Shaping a minibinder against UbiE

A proline, its side chain closed into a ring with its own backbone, sat just ahead of a leucine and an arginine in a surface loop of the target. That target was the bacterial ubiquinone/menaquinone biosynthesis C-methylase UbiE, and its partner was a minibinder of 92 residues.

Target sequence: MDAYDRIGIGYCTTRRPDPRIASQIHAALSTMGTVVDVGAGAGSYEPAQTVAAIEPSMVMIAQRPAVSAPCVQAIAEALPLRDKCVDATMAILTVHHWSDVAAGIDQLRRVTRHRIVILTWDQSVTRNFWLLRDYLPAAARISDELWVPIDQLVELLGGAQVQTVPVPHDCTDGFGAAYWRRPDAYLDPTVRAGMSMLAYADDAALAEGLGRLAGDLRSRRWHQRYPDLLDQQLLDAGYRLLISDQR

Starting binder: DDDDTIFKFFLKNPNGKKYIATLNLDDGYIIIRELNPDEDGEFKDKDDDDIELEADDDDDDDDDDDDDEMIYQALLFLKALGFDLIKVRRSR

Predicted structure:
Amino acid sequence: MDAYDRIGIGYCTTRRPDPRIASQIHAALSTMGTVVDVGAGAGSYEPAQTVAAIEPSMVMIAQRPAVSAPCVQAIAEALPLRDKCVDATMAILTVHHWSDVAAGIDQLRRVTRHRIVILTWDQSVTRNFWLLRDYLPAAARISDELWVPIDQLVELLGGAQVQTVPVPHDCTDGFGAAYWRRPDAYLDPTVRAGMSMLAYADDAALAEGLGRLAGDLRSRRWHQRYPDLLDQQLLDAGYRLLISDQR
Amino acid sequence: DDDDTIFKFFLKNPNGKKYIATLNLDDGYIIIRELNPDEDGEFKDKDDDDIELEADDDDDDDDDDDDDEMIYQALLFLKALGFDLIKVRRSR
């Protein structure tokens, strides 16, 4: 089993949907009668009208709640679904895992009648998040390698509206920037295991930066470096919701 | 351990690739995955455990018909997603 399956084993410990992010995703899908979730993992943000999920990892499929939509084991680049079979597809924090982004987007467009919704990140913003910028250059390099440019996705989709997805300070979904106002959380290896860029990084490559973070937290230097964060309720850490209406 | 609560649907997508769907009647949960010949066996024209599916039926007065209804609804769902049904098998 590869690193994706190892990440999947610990995934549900820290990755639970945040209701405010869920609300934004569900609003984009609210007029769609049927939805397929592609790269679904454990199904975190699936709205009630989700009729099927697509996920390549059997470890992730096994973690889906019993009441979840039926799940098909498949990769995004080869969906086992017929043309125009659902009103909408969604792909949430998953396109960076695809081996061929253009093929995956072509498959979404093939099976979708009306709307494609993608949640991903803009690394030109995310690279400036204090964790990556000031403490974890190895994770920043992983993020640089993984991300799919927003403009590329918009072009492949034939156009899309792009919305910022703000991260609440008390976000309940433990993705990369979730703990931007709770910096102690990043010192916990269980927390890092739920974040692709941190989980893929060599532990030795992170150790120096995590040590500096721990020291800065003990000495209150972290609080002195980022005083403006302590009173903010929301952060733009680069997460973007792409909404593409298909003809 | 109740083998009668598990049904397997052997499926083919439009590209000819083979899948298996497992319906658990106890909770209605369905999982669809690629067929693995080493674990699931090979497709054959015939098997003793294969189940002939009933045609459309308007009338349902029997408790056992709830299980048949779940199987039928699963089949409609799989067909709506674009799968072609090869056979249905009760799990042993």

Every structure was computed, and each effect was judged by how a prediction model scored the interface, with nothing measured in a laboratory. Each step was compared with the baseline, the best design up to that point. The first baseline was the starting binder, which could not be placed reliably on the target.

Step 1 paired N13Q in the binder's first strand with R33M in its third, and computed binding went down. The binder's position was uncertain both before and after, so contacts could not explain the drop. Both mutations were discarded.

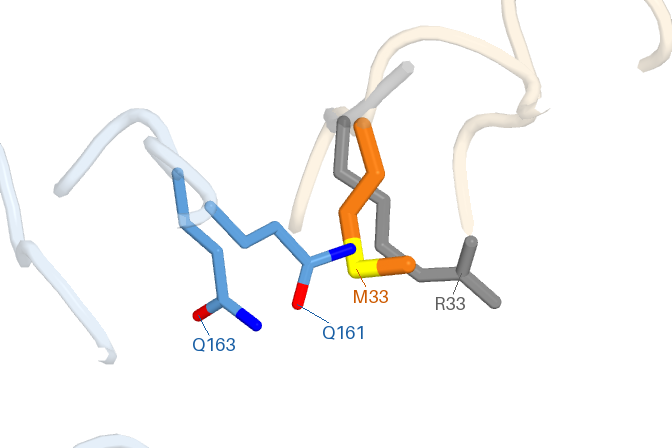
R33M near target Gln161 and Gln163, with the old binder overlaid on the new pose, the old side chain in gray, the new in orange and target residues in blue. Each close-up shows one of several predicted models, with close polar atoms joined by dashes; the text counts only contacts that most of the models share.

Step 2, D27T in a binder loop, was predicted to be advantageous. Thr27 formed no lasting contact with the target, leaving the cause unclear, though removing a negative charge from this very acidic binder may have helped indirectly. The mutation entered the baseline.

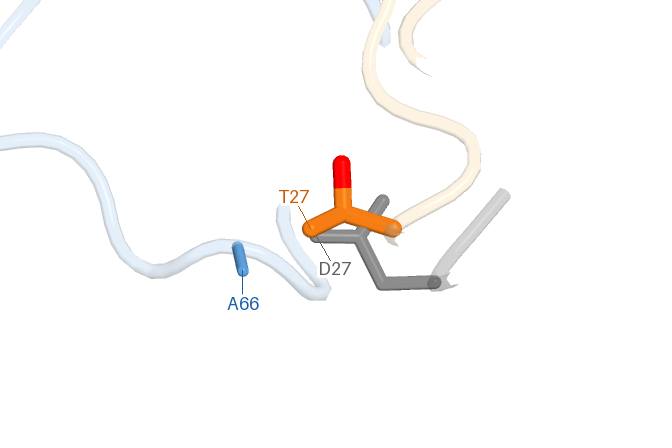
D27T, shown with target Ala66.

Step 3 made the loop mutation F83Y, which was predicted to be harmful. Phe83 had rested against target Pro80, whereas the tyrosine variant had no dependable placement. The added hydroxyl may have been a poor match for a nonpolar contact. Phe83 stayed.

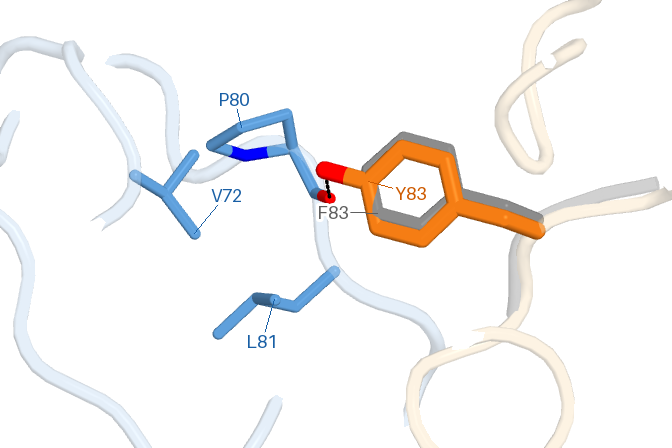
F83Y beside target Val72, Pro80 and Leu81.

In step 4, F77L in the binder's helix sent computed binding sharply up. Leu77 lay against target Val51 and Pro70, as the phenylalanine had, but new contacts appeared elsewhere: binder Pro14 met target Leu81 and Arg82, and the binder's own Leu81 reached target Ala52. The smaller hydrophobic side chain probably let the surfaces settle closer together. Leu77 was carried forward.

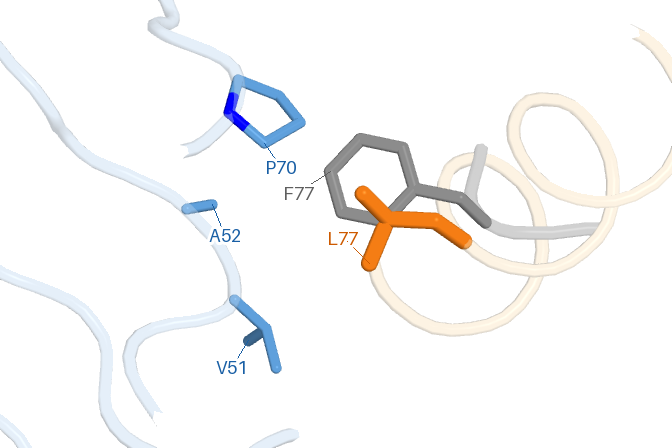
F77L with target Val51, Ala52 and Pro70.

Step 5 combined Y29E in the third strand with L77Y, and the pair was predicted to be severely damaging. Binder Tyr29 had hydrogen-bonded to target Arg64 and touched Ser68, while Leu77 had covered target Val51 and Pro70. Afterwards, no reliable pose remained. A bulky ring at 77 was a plausible liability given step 4, but its effect could not be separated from the glutamate's. Neither was kept.

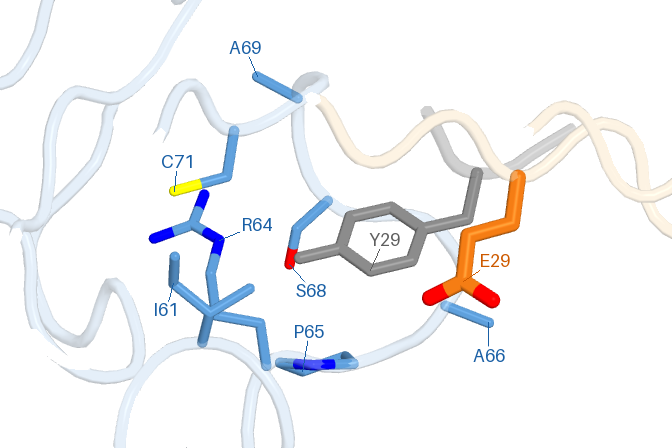
Y29E among target residues including Ile61, Arg64, Ala66 and Ser68.

Step 6, N13S, was predicted to be tolerated, with no clear gain. Serine touched target Pro80 as asparagine had, suggesting that either small polar residue could serve there. Binder Tyr29 also picked up a contact with target Ala66, but the baseline stood.

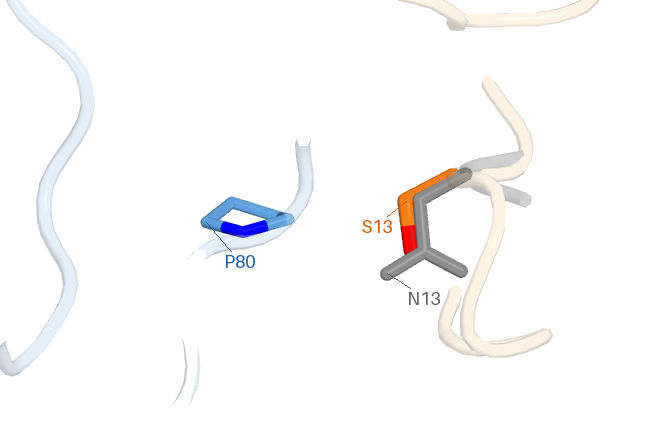
N13S next to target Pro80.

Step 7 introduced Y29K and I30F in the third strand, which together were expected to enhance affinity. Where Tyr29 had engaged target Arg64 and Ser68, Lys29 hydrogen-bonded to the backbone of Ile61, Ala62 and Arg64 and leaned on Ala66. A target helix ended here, and the exposed carbonyl oxygens at such an end generally welcome a positive charge.

Phe30 did what Ile30 had done, lying against target Pro70 and sharing a backbone hydrogen bond with Cys71, while binder Leu81 lost touch with target Ala52. The lysine offered the more visible explanation, but neither mutation was tried alone. Both joined the baseline.

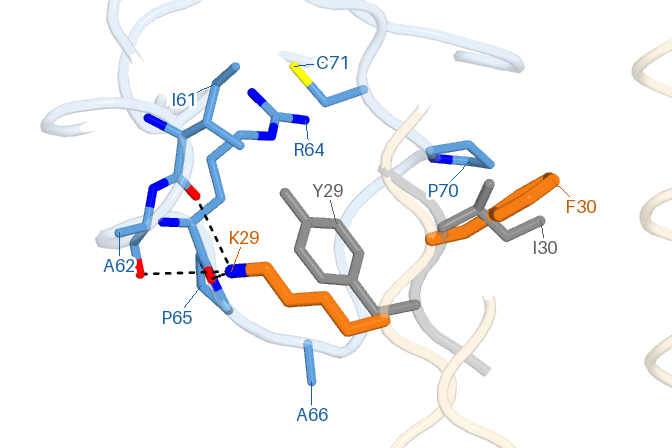
Y29K and I30F with target Ile61, Ala62, Arg64, Ala66, Pro70 and Cys71.

With I31L in step 8, further along the same strand, computed binding held level. Ile31 had touched target Ile61, and leucine reached Met58 and Cys71 as well. However, binder Lys29 lost its hydrogen bonds to the target backbone, so the wider packing may have been paid for nearby. Ile31 was retained.

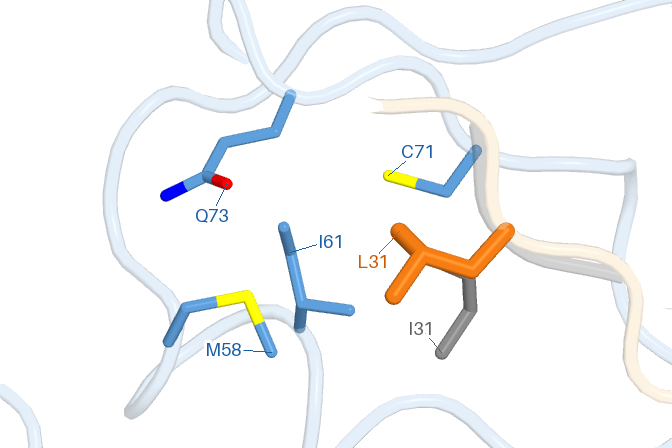
I31L amid target Met58, Ile61, Cys71 and Gln73.

Step 9 brought D56E in a loop and A80L in the helix, a pair predicted to be harmless but no better. Neither acid at binder position 56 held on to the target. Leu80 kept the hydrogen bond that Ala80 had made through its backbone to target Arg82, and binder Leu81 regained target Ala52. The baseline did not change.

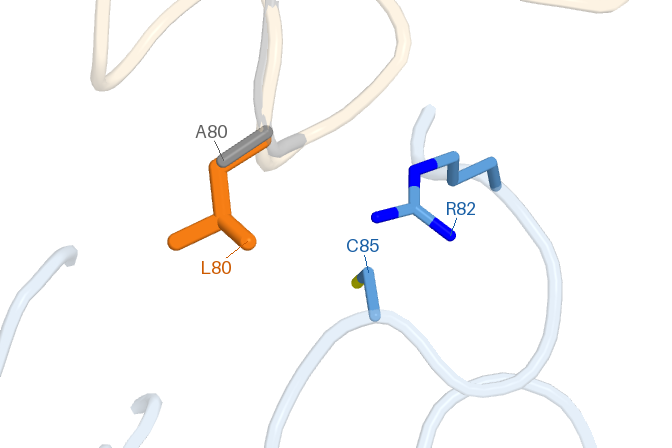
A80L near target Arg82 and Cys85.

Step 10 joined Y19W in the second strand to A80L, and was about equal to the baseline by the score. Trp19 preserved the tyrosine's contact with target Pro80 and extended to Val72, while binder residue 80 still bonded to target Arg82. The larger ring appeared to fit without adding much, and the pair was set aside.

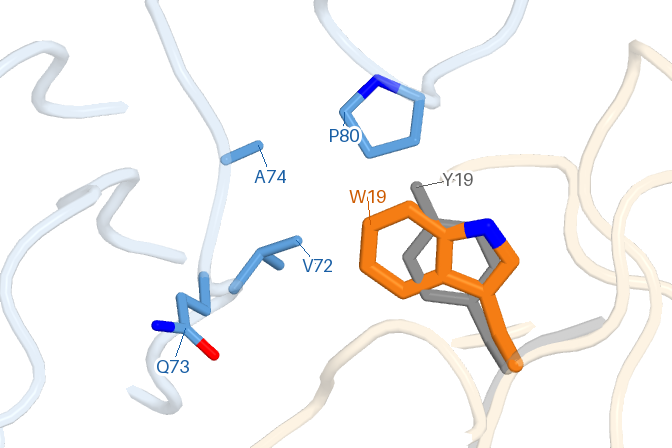
Y19W with target Val72, Gln73, Ala74 and Pro80.

The helix mutation M70L, in step 11, left computed binding essentially unchanged. Neither methionine nor leucine engaged the target consistently, which probably explained the indifference. Met70 remained.

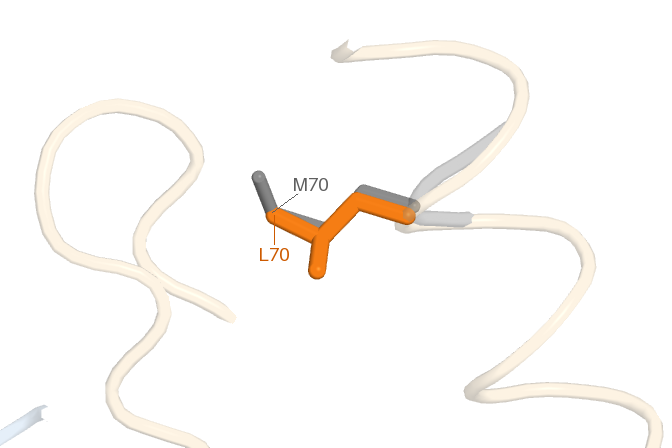
M70L, with no target residue close enough to draw.

Step 12 tested A80L alone, and it was predicted to be tolerated without benefit. The hydrogen bond to target Arg82 persisted, as was reasonable for one made by the binder's main chain. This also suggested that A80L had not masked a substantial effect in steps 9 and 10. Alanine was kept.

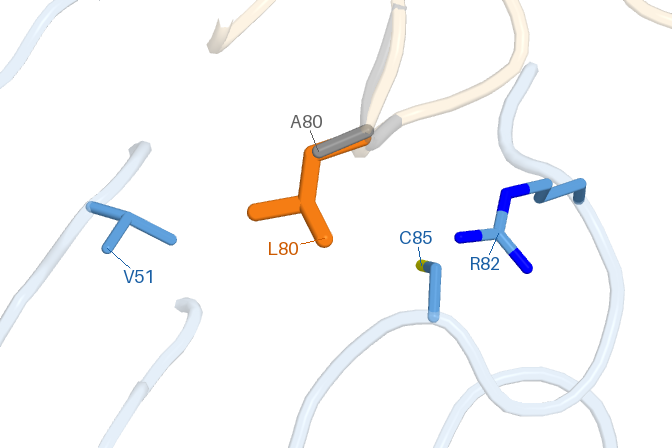
A80L alongside target Val51, Arg82 and Cys85.

Step 13, Y19L, was expected to reduce affinity greatly. Tyr19 had pressed against target Pro80, but leucine found no stable partner, and a new contact between binder Phe83 and target Leu81 did not compensate. Aromatic faces often stack well on proline rings, which could explain why tryptophan had served here and leucine did not. The baseline kept Tyr19.

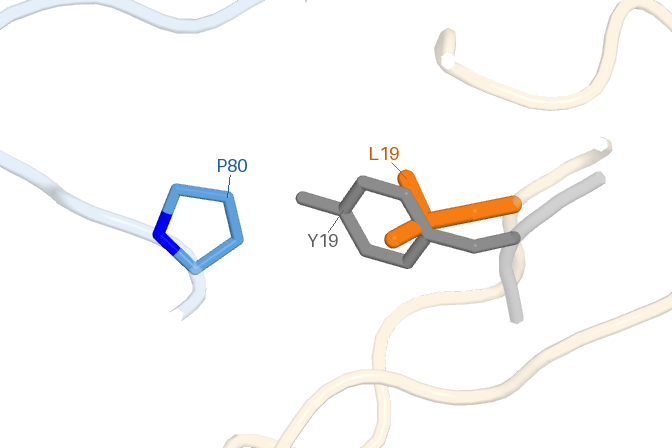
Y19L beside target Pro80.

In step 14, the loop mutation D59T was predicted to be harmless, though no improvement. Neither residue had a persistent contact with the target. The same substitution had helped at binder position 27, so shedding negative charge was apparently not enough in itself. It was not adopted.

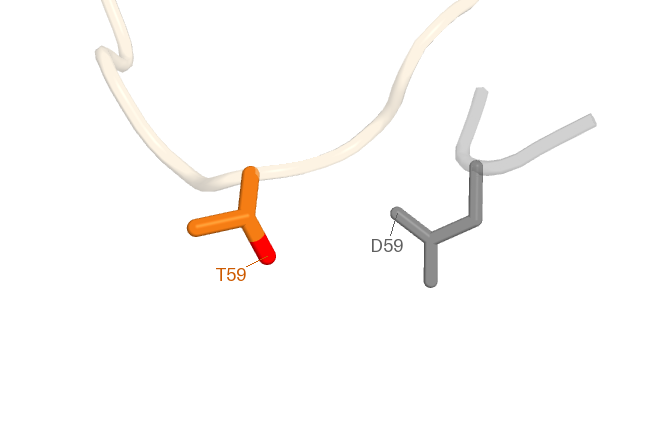
D59T, with the old binder overlaid on the new pose and no target residue near enough to show.

Step 15 placed G82Q in the loop after the binder's helix, and the result was far inferior by the score. Gly82 had only grazed target Arg82. Glutamine lay against target Pro80, Leu81 and Arg82 and hydrogen-bonded to the backbone of Pro80 and Leu81. Binder Arg33, Glu34 and Lys79 also gained contacts, with target Met58, Gln73 and Arg82 respectively.

Yet binder Asn13 came away from target Pro80, and binder Pro14 from target Leu81 and Arg82. The glutamine may have displaced more valuable packing, or strained a turn that relied on glycine's flexibility. Despite its new contacts, it was rejected.

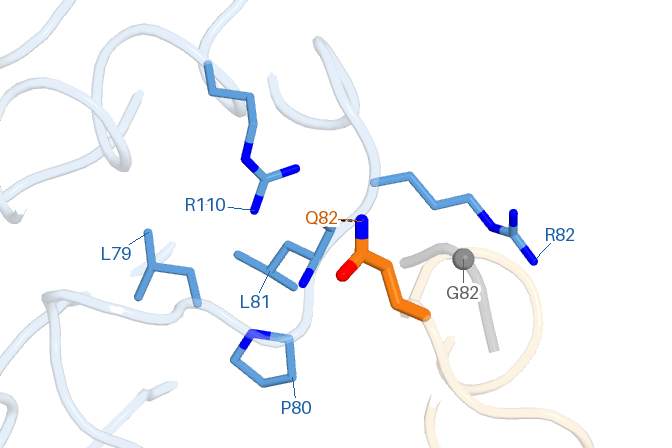
G82Q with target Leu79, Pro80, Leu81, Arg82 and Arg110.

With K29D in step 16, computed binding went down. The lysine's hydrogen bonds to the backbone of target Ile61, Ala62 and Arg64 disappeared, and aspartate merely brushed Ala66. A short, negative side chain could not donate hydrogen bonds to those carbonyls, the likely reason for the loss. Lys29 stayed.

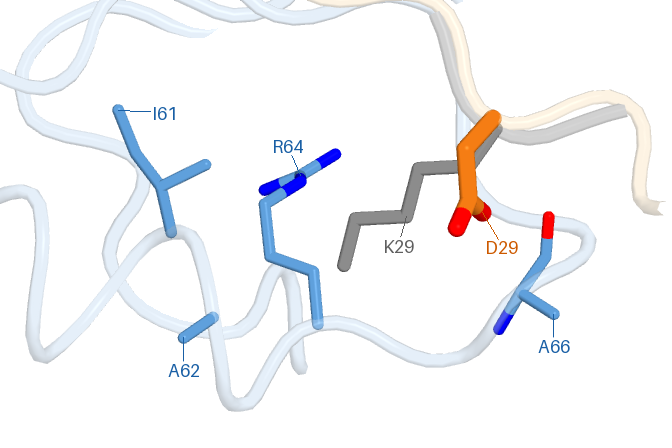
K29D near target Ile61, Ala62, Arg64 and Ala66.

The best design overall was therefore the baseline from step 7, carrying D27T, Y29K, I30F and F77L. It was far superior to the start by the score, and its interface was predicted with confidence.

Final binder: DDDDTIFKFFLKNPNGKKYIATLNLDTGKFIIRELNPDEDGEFKDKDDDDIELEADDDDDDDDDDDDDEMIYQALLLLKALGFDLIKVRRSR

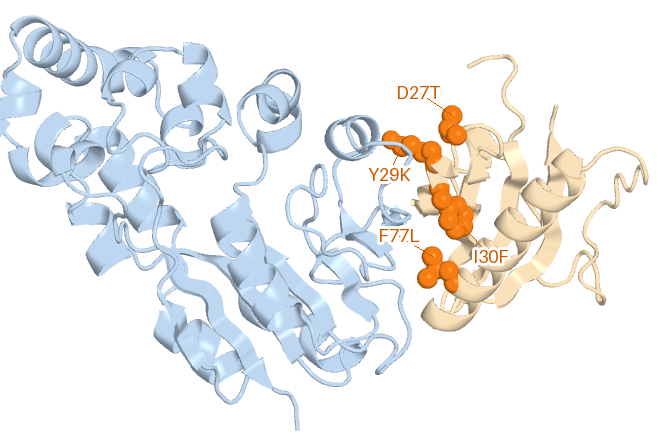
The whole final complex, with the target in pale blue, the binder in pale orange and side chains that differ from the start as orange spheres.

The predictions favored a binder whose third strand paired with the target's, through backbone hydrogen bonds from Phe30 to target Cys71 and from Ile32 to target Cys71 and Gln73. Hydrophobic side chains at binder positions 30, 31 and 32 covered target Pro70, Ile61 and Val72 respectively. Beside them, a long, positive side chain at 29 suited the end of the target helix, and leucine at 77 suited target Val51 and Pro70. Threonine was preferred to aspartate at 27, for no evident interface reason.

Around target Pro80, the predictions favored an aromatic ring at binder position 19 and phenylalanine at 83, with asparagine or serine at 13. Binder Pro14, Leu81 and the backbone of residue 80 held the adjoining stretch, target Leu81 and Arg82. The mutations tried at 56, 59, 70 and 80 made little difference. The choices to avoid, as modelled, were an acid at 29, an aromatic ring at 77, leucine at 19, tyrosine at 83 and glutamine in place of Gly82.